# Substitutions in a minibinder against peptidase P60

The target is peptidase P60 from Hyphomicrobiales, or possibly one domain of it. The site spans several strands, their neighbouring loops and a short helical stretch.

Target sequence: MMDRADPARVIAVARSFLATPYRHQASCPGAGADCLGLVRAVWRDIVGPEPEGFRAYARDWAETLGEERLMDLARRHLLPRSGAAEPGDILLLRWRRGLPASHLVILCGPSVIIHAADPVGVVAVPLGPWKKRIAGVFSFPARSVPRHPS

Starting binder, 91 residues: MSAEEMARLMKELLKEALENEGKSPKEAIEEAAEKFLEALGIDPSKVEIEVEKDEDGIWQVDVVSEAPEISAEMVMNLLFEAEDQVGVLYQ

A model of the two together, with the target as the first chain:
């Protein structure tokens, strides 16, 4: 049971990455990011060092086709949310029924998302056209002291 | 073609279709996307675009791409970016 990161901080950090160019498999604010890369960059700022699973998924993108690997990654590392999405939440999108959920966006206002949109880059756009594609709602965990992992 | 050039082209094609032809939003989106693909040298028959207004009045764009040059997500992102900018201007 982990606490949620401060939504206002998440939103501020996501907004600071606007205009980052789109780059497949990248997570370099200002220089390039893809949809997971944006979430990874916010994670590094808010939570701390990113889990190896994020980097492994980014390296092996071609092997994620046809499976719910991004949903599994989100469920493993992010906090699933029940109920309506709130600003600061991460929305996992399913592009069409029958396809794996494959896109991540950050809700940054009641009707505004920020995402790394191939090929446009990191932009803020209305939620409306995406609303019926939401396959899962998550939040970033709060920074915490590691338990004795050794 | 750069991402900026692609976004500008889609916006210009959508604006033209809406202003100069008297087309419905569905027809304008479909025409703009077809011309965009042709300008990029992509066979339009390999990219299916379905445009319908949902019960909340929001245009839903569904894309299927069999073209290796462009993904369905790229087409949709470019269309939504263009529609957001152009649609606001046609009030």
């Amino acid at each position: 049971m982990m606490d949620r990161a401060d939504p206002a901080r998440v939103i501020a950090v996501a907004r600071s990455f606007l205009a980052t160019p789109y780059r497949h498999q990248a997570s370099c604010p200002g220089a390039g990011a893809d949809c997971l890369g944006l979430v990874r960059a916010v994670w590094r700022d808010i939570v701390g060092p990113e889990p190896e699973g994020f980097r492994a998924y980014a390296r092996d993108w071609a092997e994620t086709l046809g499976e719910e690997r991004l949903m599994d990654l989100a469920r493993r590392h992010l906090l699933p949310r029940s109920g309506a999405a709130e600003p600061g939440d991460i929305l996992l999108l399913r592009w069409r029924r029958g396809l794996p959920a494959s896109h991540l966006v950050i809700l940054c206002g009641p009707s505004v998302i920020i995402h790394a949109a191939d090929p446009v880059g990191v932009v803020a756009v209305p939620l409306g056209p995406w609303k019926k594609r939401i396959a899962g709602v998550f939040s970033f965990p709060a920074r915490s002291v590691p338990r004795h992992p050794s | 073609m750069s991402a900026e050039e692609m976004a500008r082209l889609m916006k210009e094609l959508l604006k033209e279709a809406l202003e100069n032809e008297g087309k419905s939003p569905k027809e304008a989106i479909e025409e703009a996307a077809e011309k965009f693909l042709e300008a990029l040298g992509i066979d339009p028959s390999k990219v299916e675009i379905e445009v319908e207004k949902d019960e909340d009045g929001i245009w839903q764009v569904d894309v299927v791409s069999e073209a290796p040059e462009i993904s369905a997500e790229m087409v949709m992102n470019l269309l939504f970016e263009a529609e957001d900018q152009v649609g606001v201007l046609y009030q």

Every structure and change in binding described here is computed, and none comes from a laboratory experiment.

Residues numbered 93 or above belong to the target, and lower numbers belong to the binder. The binder meets the site mainly through its third helix and second strand. Each variant is built from, and compared with, the best design so far, called the reference.

## Phenylalanine in place of Ala3, proline in place of Leu78

Both original residues rest against the target's Pro119, from the binder's first and third helices. What follows from changing them together?

The variant ranks far lower, with no reliable bound arrangement. Proline may disrupt the helix and phenylalanine may crowd Pro119, but the effects cannot be separated.

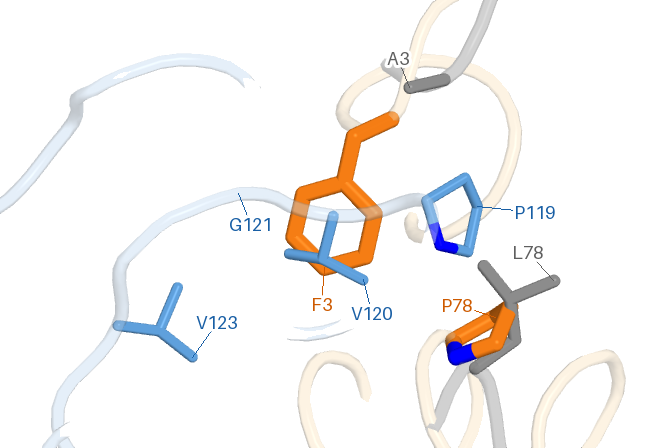
Phe3 and Pro78, laid onto the earlier design's pose near Pro119 and Val120, with old side chains gray, new ones orange and target residues blue. Throughout, dashed lines are the polar contacts of just the one model drawn; only those that persist from model to model count as bonds in the text.

## Lysine in place of Ala3, threonine in place of Met74

Ala3 touches the target's Pro119, while Met74, in the third helix, lies against Asp118 and Pro119. How do more polar side chains fare here?

Predicted affinity is much lower, and the binder's placement becomes uncertain. Short, branched threonine may cover the loop poorly, or lysine may fit badly beside Pro119.

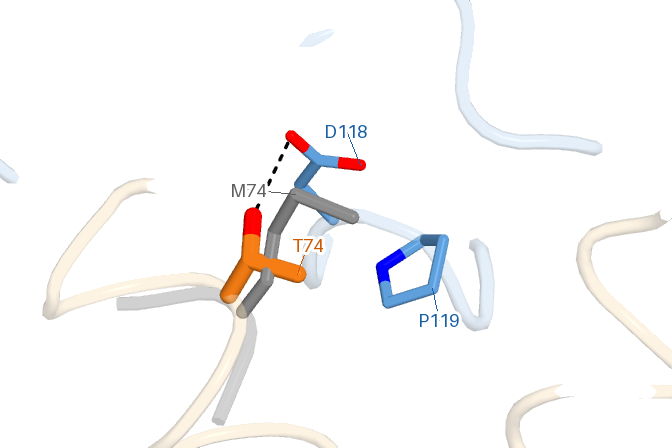
Threonine in place of Met74, near Asp118 and Pro119.

## Glycine in place of Gln60

Gln60, on the second strand, only grazes the target's Gly128, Pro129 and Arg133. Does its side chain matter?

Removing it is predicted to be harmful. Gly60 keeps no consistent contact, and the binder's Asp54 and Glu55 lose their salt bridges to Lys132. Flexible glycine probably loosens the strand and adjoining loop.

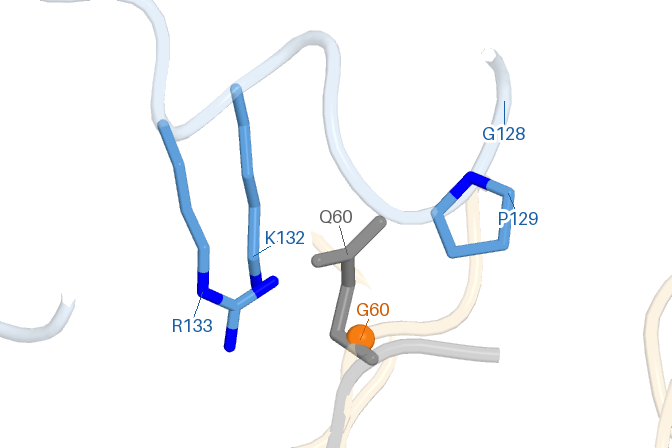
Glycine in place of Gln60, near Gly128, Pro129, Lys132 and Arg133.

## Isoleucine in place of Glu81

From the third helix, Glu81 brushes the target's Val120, Val123 and Val125. What does a hydrophobic replacement do?

It comes out far behind in the prediction, without a dependable docking position. The contacts do not explain this, though isoleucine's branching near the backbone may suit this helical position poorly.

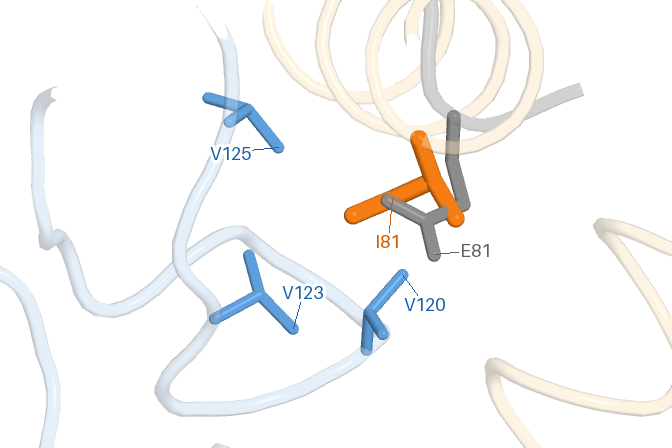
Isoleucine in place of Glu81, near Val120, Val123 and Val125.

## Glutamate in place of Met74, glutamine in place of Phe80

Met74 covers the target's Asp118 and Pro119. Further along the helix, Phe80 sits against Pro129 and Trp130. Can both become polar?

The pair is predicted to be very harmful, leaving no credible bound model. Glutamate could repel Asp118, and glutamine gives up ring-against-ring packing. Either might be responsible.

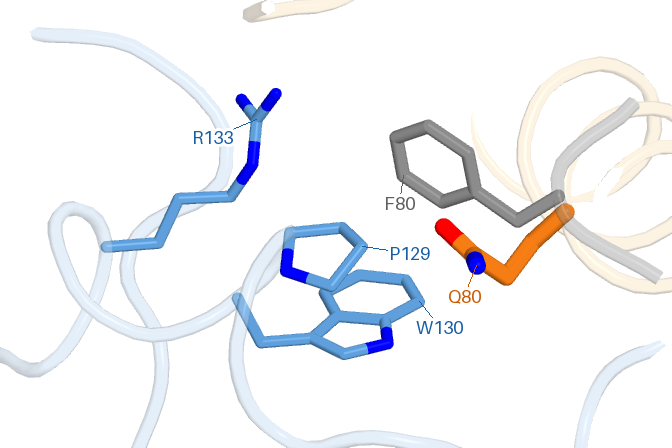
Glutamine in place of Phe80, laid onto the earlier design's pose near Pro129, Trp130 and Arg133.

## Threonine in place of Ala7, glutamine in place of Met74

Ala7, in the first helix, has no regular target contact, while Met74 meets Asp118 and Pro119. What is the effect of this pairing?

Predicted affinity is higher, and the variant becomes the reference. Gln74 preserves the packing and adds a hydrogen bond to Asp118. Thr7 grazes Val120, which the binder's Leu78 now packs against. A long, neutral hydrogen-bond donor plausibly suits Asp118, although Thr7 may contribute too.

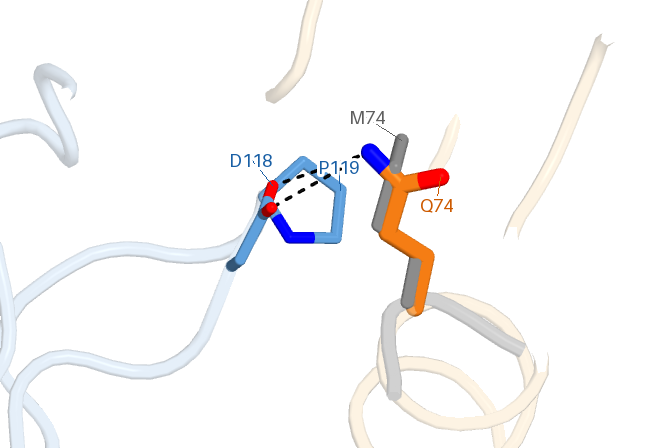
Glutamine in place of Met74, near Asp118 and Pro119.

## Valine in place of Ala72, leucine in place of Glu73

In the third helix, Ala72 makes no lasting target contact and Glu73 leans on Trp95. How does added aliphatic bulk affect the design?

The variant ranks much lower and cannot be placed on the target with confidence. Valine may strain the helix, or leucine may fit Trp95 poorly.

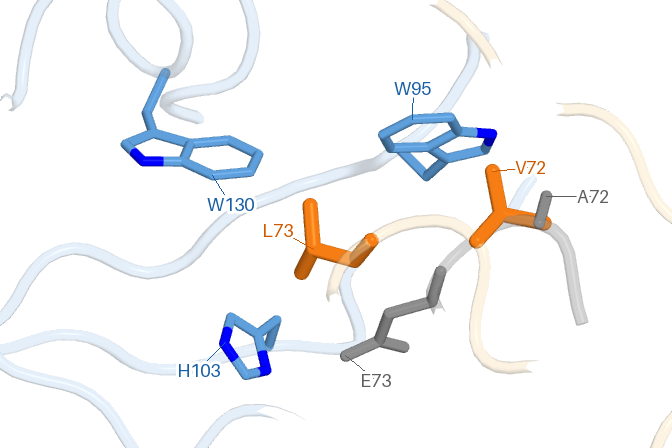
Val72 and Leu73, near Trp95, His103 and Trp130.

## Tryptophan in place of Glu73, tyrosine in place of Phe80

Glu73 lies against the target's Trp95, and Phe80 against Pro129 and Trp130. What happens with larger aromatic side chains?

This variant comes out ahead in the prediction, and both substitutions are carried forward. Trp73 contacts Leu93, Arg94, Trp95, His103 and Arg133 and hydrogen-bonds to Ser102, while Tyr80 keeps the old ring's partners. The binder's Val63 gains packing and a backbone hydrogen bond with Trp95, and Met76 reaches Pro129, though Leu78 leaves Val120. Tryptophan's broad coverage is the likelier cause, but it is not tested alone.

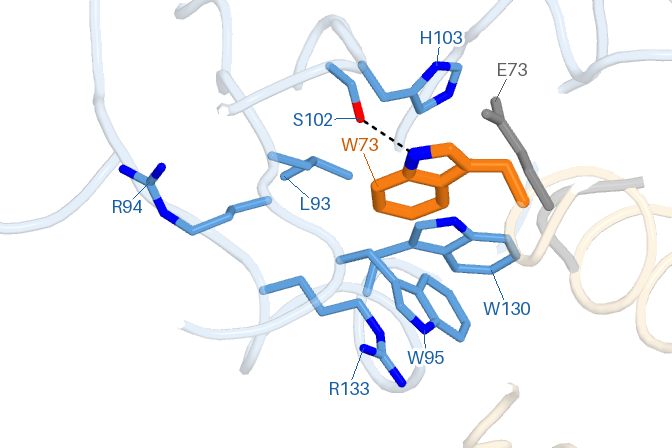
Tryptophan in place of Glu73, near Leu93, Arg94, Trp95, Ser102 and His103.

## Methionine in place of Gln60, glycine in place of Asp62

On the second strand, Gln60 lightly touches the target's Gly128 and Pro129, and Asp62 now forms a salt bridge with Arg96. Where does this exchange leave the design?

It ends up far behind in the prediction. Met60 packs against Pro129, but Gly62 merely skims Trp95 and Arg133. Trp73 also loses Arg94, and Met76 loses Pro129. The missing charge pair and a more flexible strand are plausible causes.

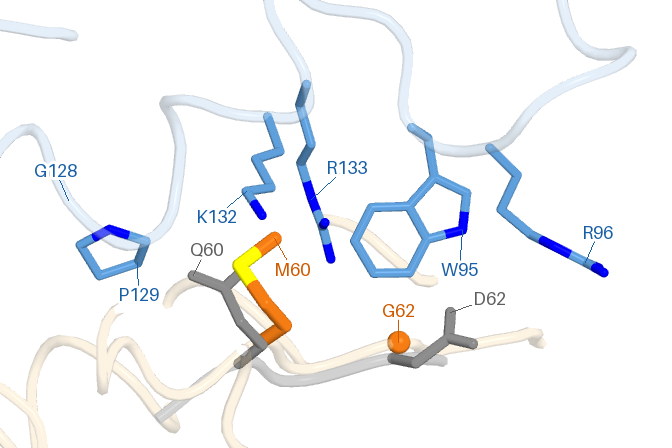
Met60 and Gly62, near Arg96, Pro129 and Arg133.

## Tyrosine in place of Glu81

In the current reference, Glu81 rests on the target's Val120. How does an aromatic ring do here?

The substitution is predicted to be helpful and joins the reference. Tyr81 spans Val120, Val123 and Val125. Along the same helix, Asn77 gains packing with Asp118, Leu78 with Val120 and Asp84 with Pro126, while Trp73 loses Arg94 and Arg133 and Met76 loses Pro129. Given isoleucine's result in an earlier background, reach and a flat shape seem to matter more than hydrophobicity alone.

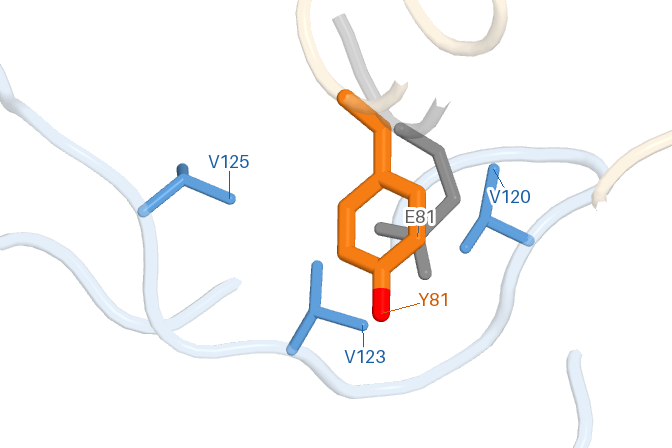
Tyrosine in place of Glu81, near Val120, Val123 and Val125.

## Serine in place of Val63, methionine in place of Tyr90

Val63, on the second strand, now just brushes the target's Trp95. Tyr90, in the binder's tail, grazes Pro126 and Gly128. Are such light contacts replaceable?

Predicted affinity is far lower. Ser63 makes a backbone hydrogen bond to Arg96, but Met90 has no stable contact, and the binder's Leu89 leaves Pro126 and Pro129. The original residues may help hold the strand and tail in position.

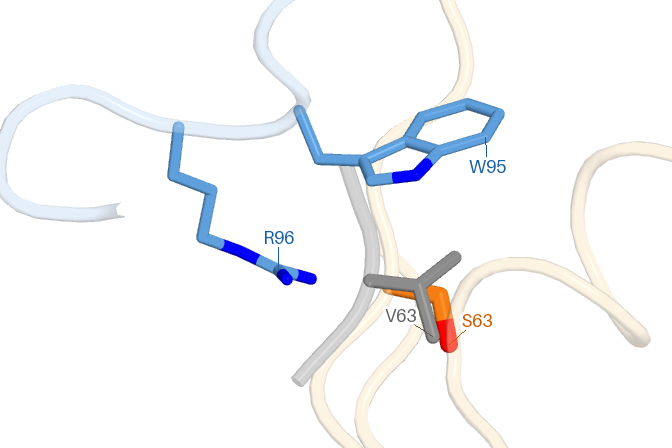
Serine in place of Val63, near Trp95 and Arg96.

## Glutamate in place of Asp62, tryptophan in place of Tyr90

Asp62 is now only marginally in touch with the target's Arg96, as Tyr90 is with Pro126 and Gly128. What comes of enlarging both?

The variant ranks lower. Glu62 forms a salt bridge with Arg133 and Asp54 touches Lys132, but Trp90 finds no regular partner and Leu89 again loses both prolines. Disturbing the tail may outweigh the new charge pair.

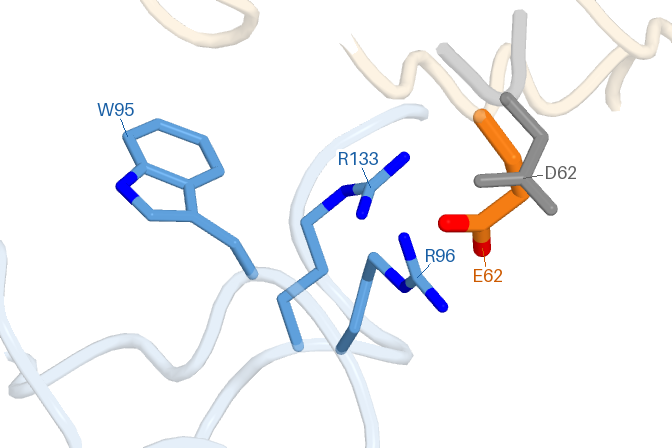
Glutamate in place of Asp62, near Trp95, Arg96 and Arg133.

## Glutamate in place of both Asp62 and Val64

These strand residues each graze the target's Arg96. What do longer acidic side chains bring?

The change is predicted to be harmless, with about the same rank, so the reference stays. Glu62 pairs with Arg133 and Glu64 with Arg96, but exposed salt bridges may barely repay the cost of displacing water. The result also hints that Trp90 causes the previous variant's drop.

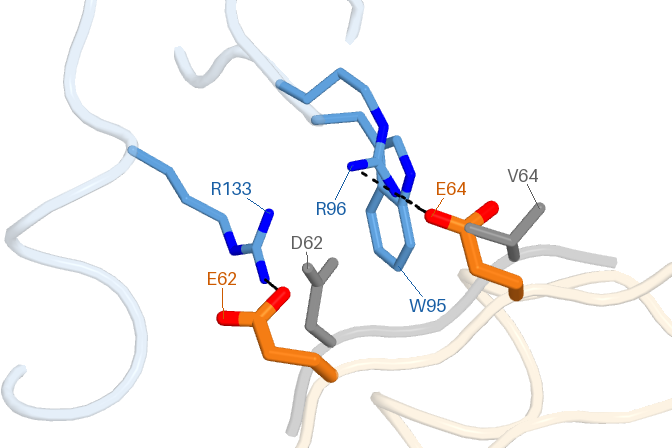
Glu62 and Glu64, near Trp95, Arg96 and Arg133.

## Valine in place of Ile58

Ile58, on the second strand, sits against the target's Gly128 and Pro129. Does one carbon make a difference?

Predicted affinity is lower. Val58 keeps both partners, and Asp54 gains Lys132 while Trp73 gains Arg94, yet Leu89 loses Pro126 and Pro129. Isoleucine may support the packing around the tail better.

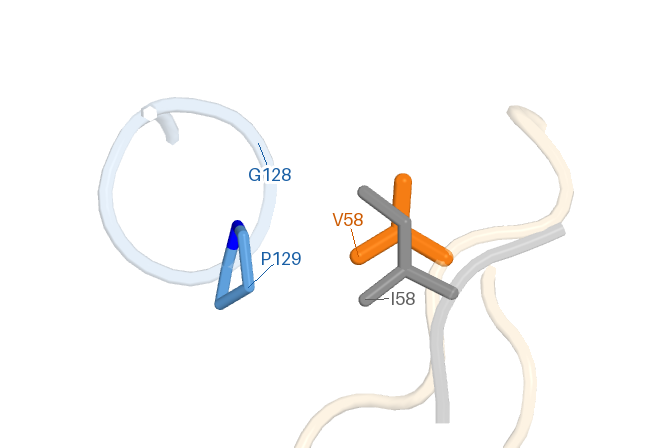
Valine in place of Ile58, near Gly128 and Pro129.

## Leucine in place of Gln60, serine in place of Val64

Gln60 now packs against the target's Pro129, and Val64 skims Arg96. What if the strand's polar and nonpolar positions are switched?

Predicted affinity is essentially unchanged, and neither substitution is kept. Leu60 still meets Pro129 and Ser64 still grazes Arg96. Position 60 seems to need some bulk more than it needs an amide.

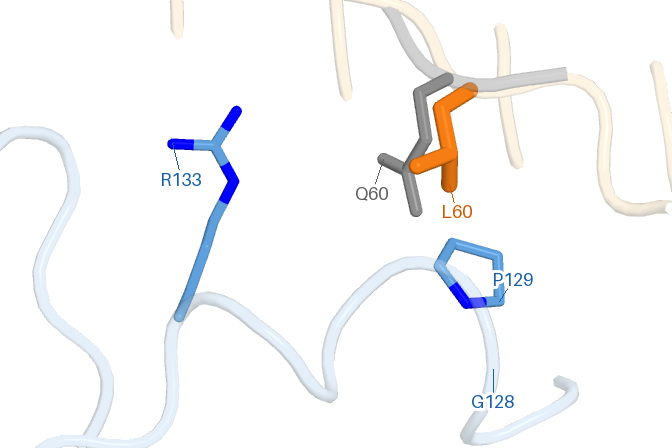
Leucine in place of Gln60, near Gly128, Pro129 and Arg133.

## Arginine in place of Met6, valine in place of Leu78

Met6, in the first helix, touches the target's Pro119, while Leu78 covers Pro119 and Val120. How does the interface respond?

The pair is predicted to be strongly harmful. Both new residues reach Pro119, but Val78 misses Val120. Asn77 loses its packing with Asp118, and Asp84 and Leu89 leave Pro126. Gln60 and Trp73 gain arginine contacts, apparently without compensating. The shorter valine or the added charge may shift the third helix.

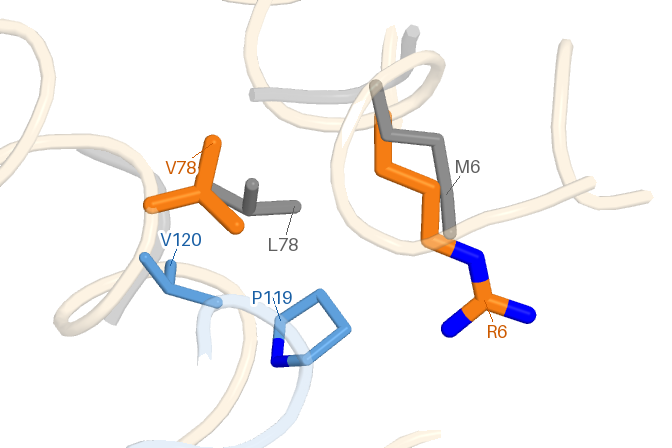
Arg6 and Val78, near Pro119 and Val120.

## Leucine in place of Ile58, asparagine in place of Asp62

Ile58 contacts the target's Gly128 and Pro129, and Asp62 brushes Arg96. How do two same-sized replacements compare?

They come out behind in the prediction. Leu58 keeps only Gly128, Asn62 hydrogen-bonds to Arg133, and Asn77 stops packing against Asp118. Altered branching at 58 or the lost charge at 62 could account for it.

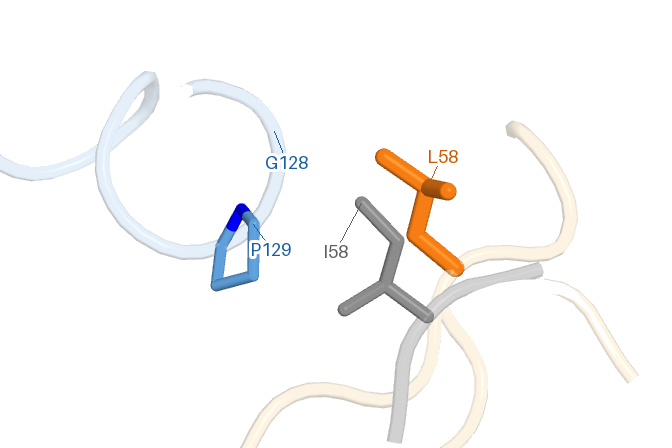
Leucine in place of Ile58, near Gly128 and Pro129.

## The resulting design

The best design carries Thr7, Trp73, Gln74, Tyr80 and Tyr81. It ranks far higher than the start, with a confidently predicted interface.

Final sequence: MSAEEMTRLMKELLKEALENEGKSPKEAIEEAAEKFLEALGIDPSKVEIEVEKDEDGIWQVDVVSEAPEISAWQVMNLLYYAEDQVGVLYQ

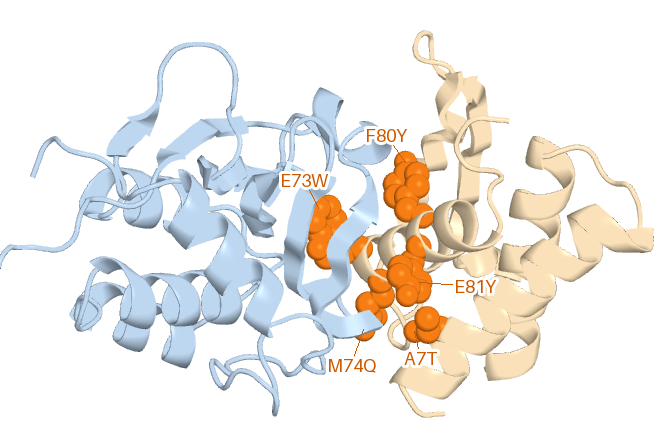
The final complex, with the target pale blue, the binder pale orange and side chains that differ from the start as orange spheres.

## What this target wants from a binder

The predictions favor a third helix rich in aromatic side chains: tryptophan at 73 against the target's Leu93, Trp95, His103 and Trp130, a ring at 80 against Pro129 and Trp130, and tyrosine at 81 across the valines. Of these, only Tyr81 is supported by a single substitution.

At the target's Asp118 and Pro119, they favor neutral amides at binder positions 74 and 77 for hydrogen bonding, with Ala3, Met6 and Leu78 providing nonpolar cover. Ile58, Leu89 and Tyr90 appear worth preserving around Pro126 and Pro129. The final model also retains Glu55's salt bridge to Lys132 and Val61's backbone hydrogen bond to Arg133.

Position 64 seems tolerant, and extra salt bridges to the target's arginines bring no predicted gain. The predictions argue against glycine in the second strand and isoleucine at 81. Less directly, since these appear only in pairs, they disfavor proline, valine or threonine at the third-helix positions tried, an acid facing Asp118, and positive charges beside Pro119.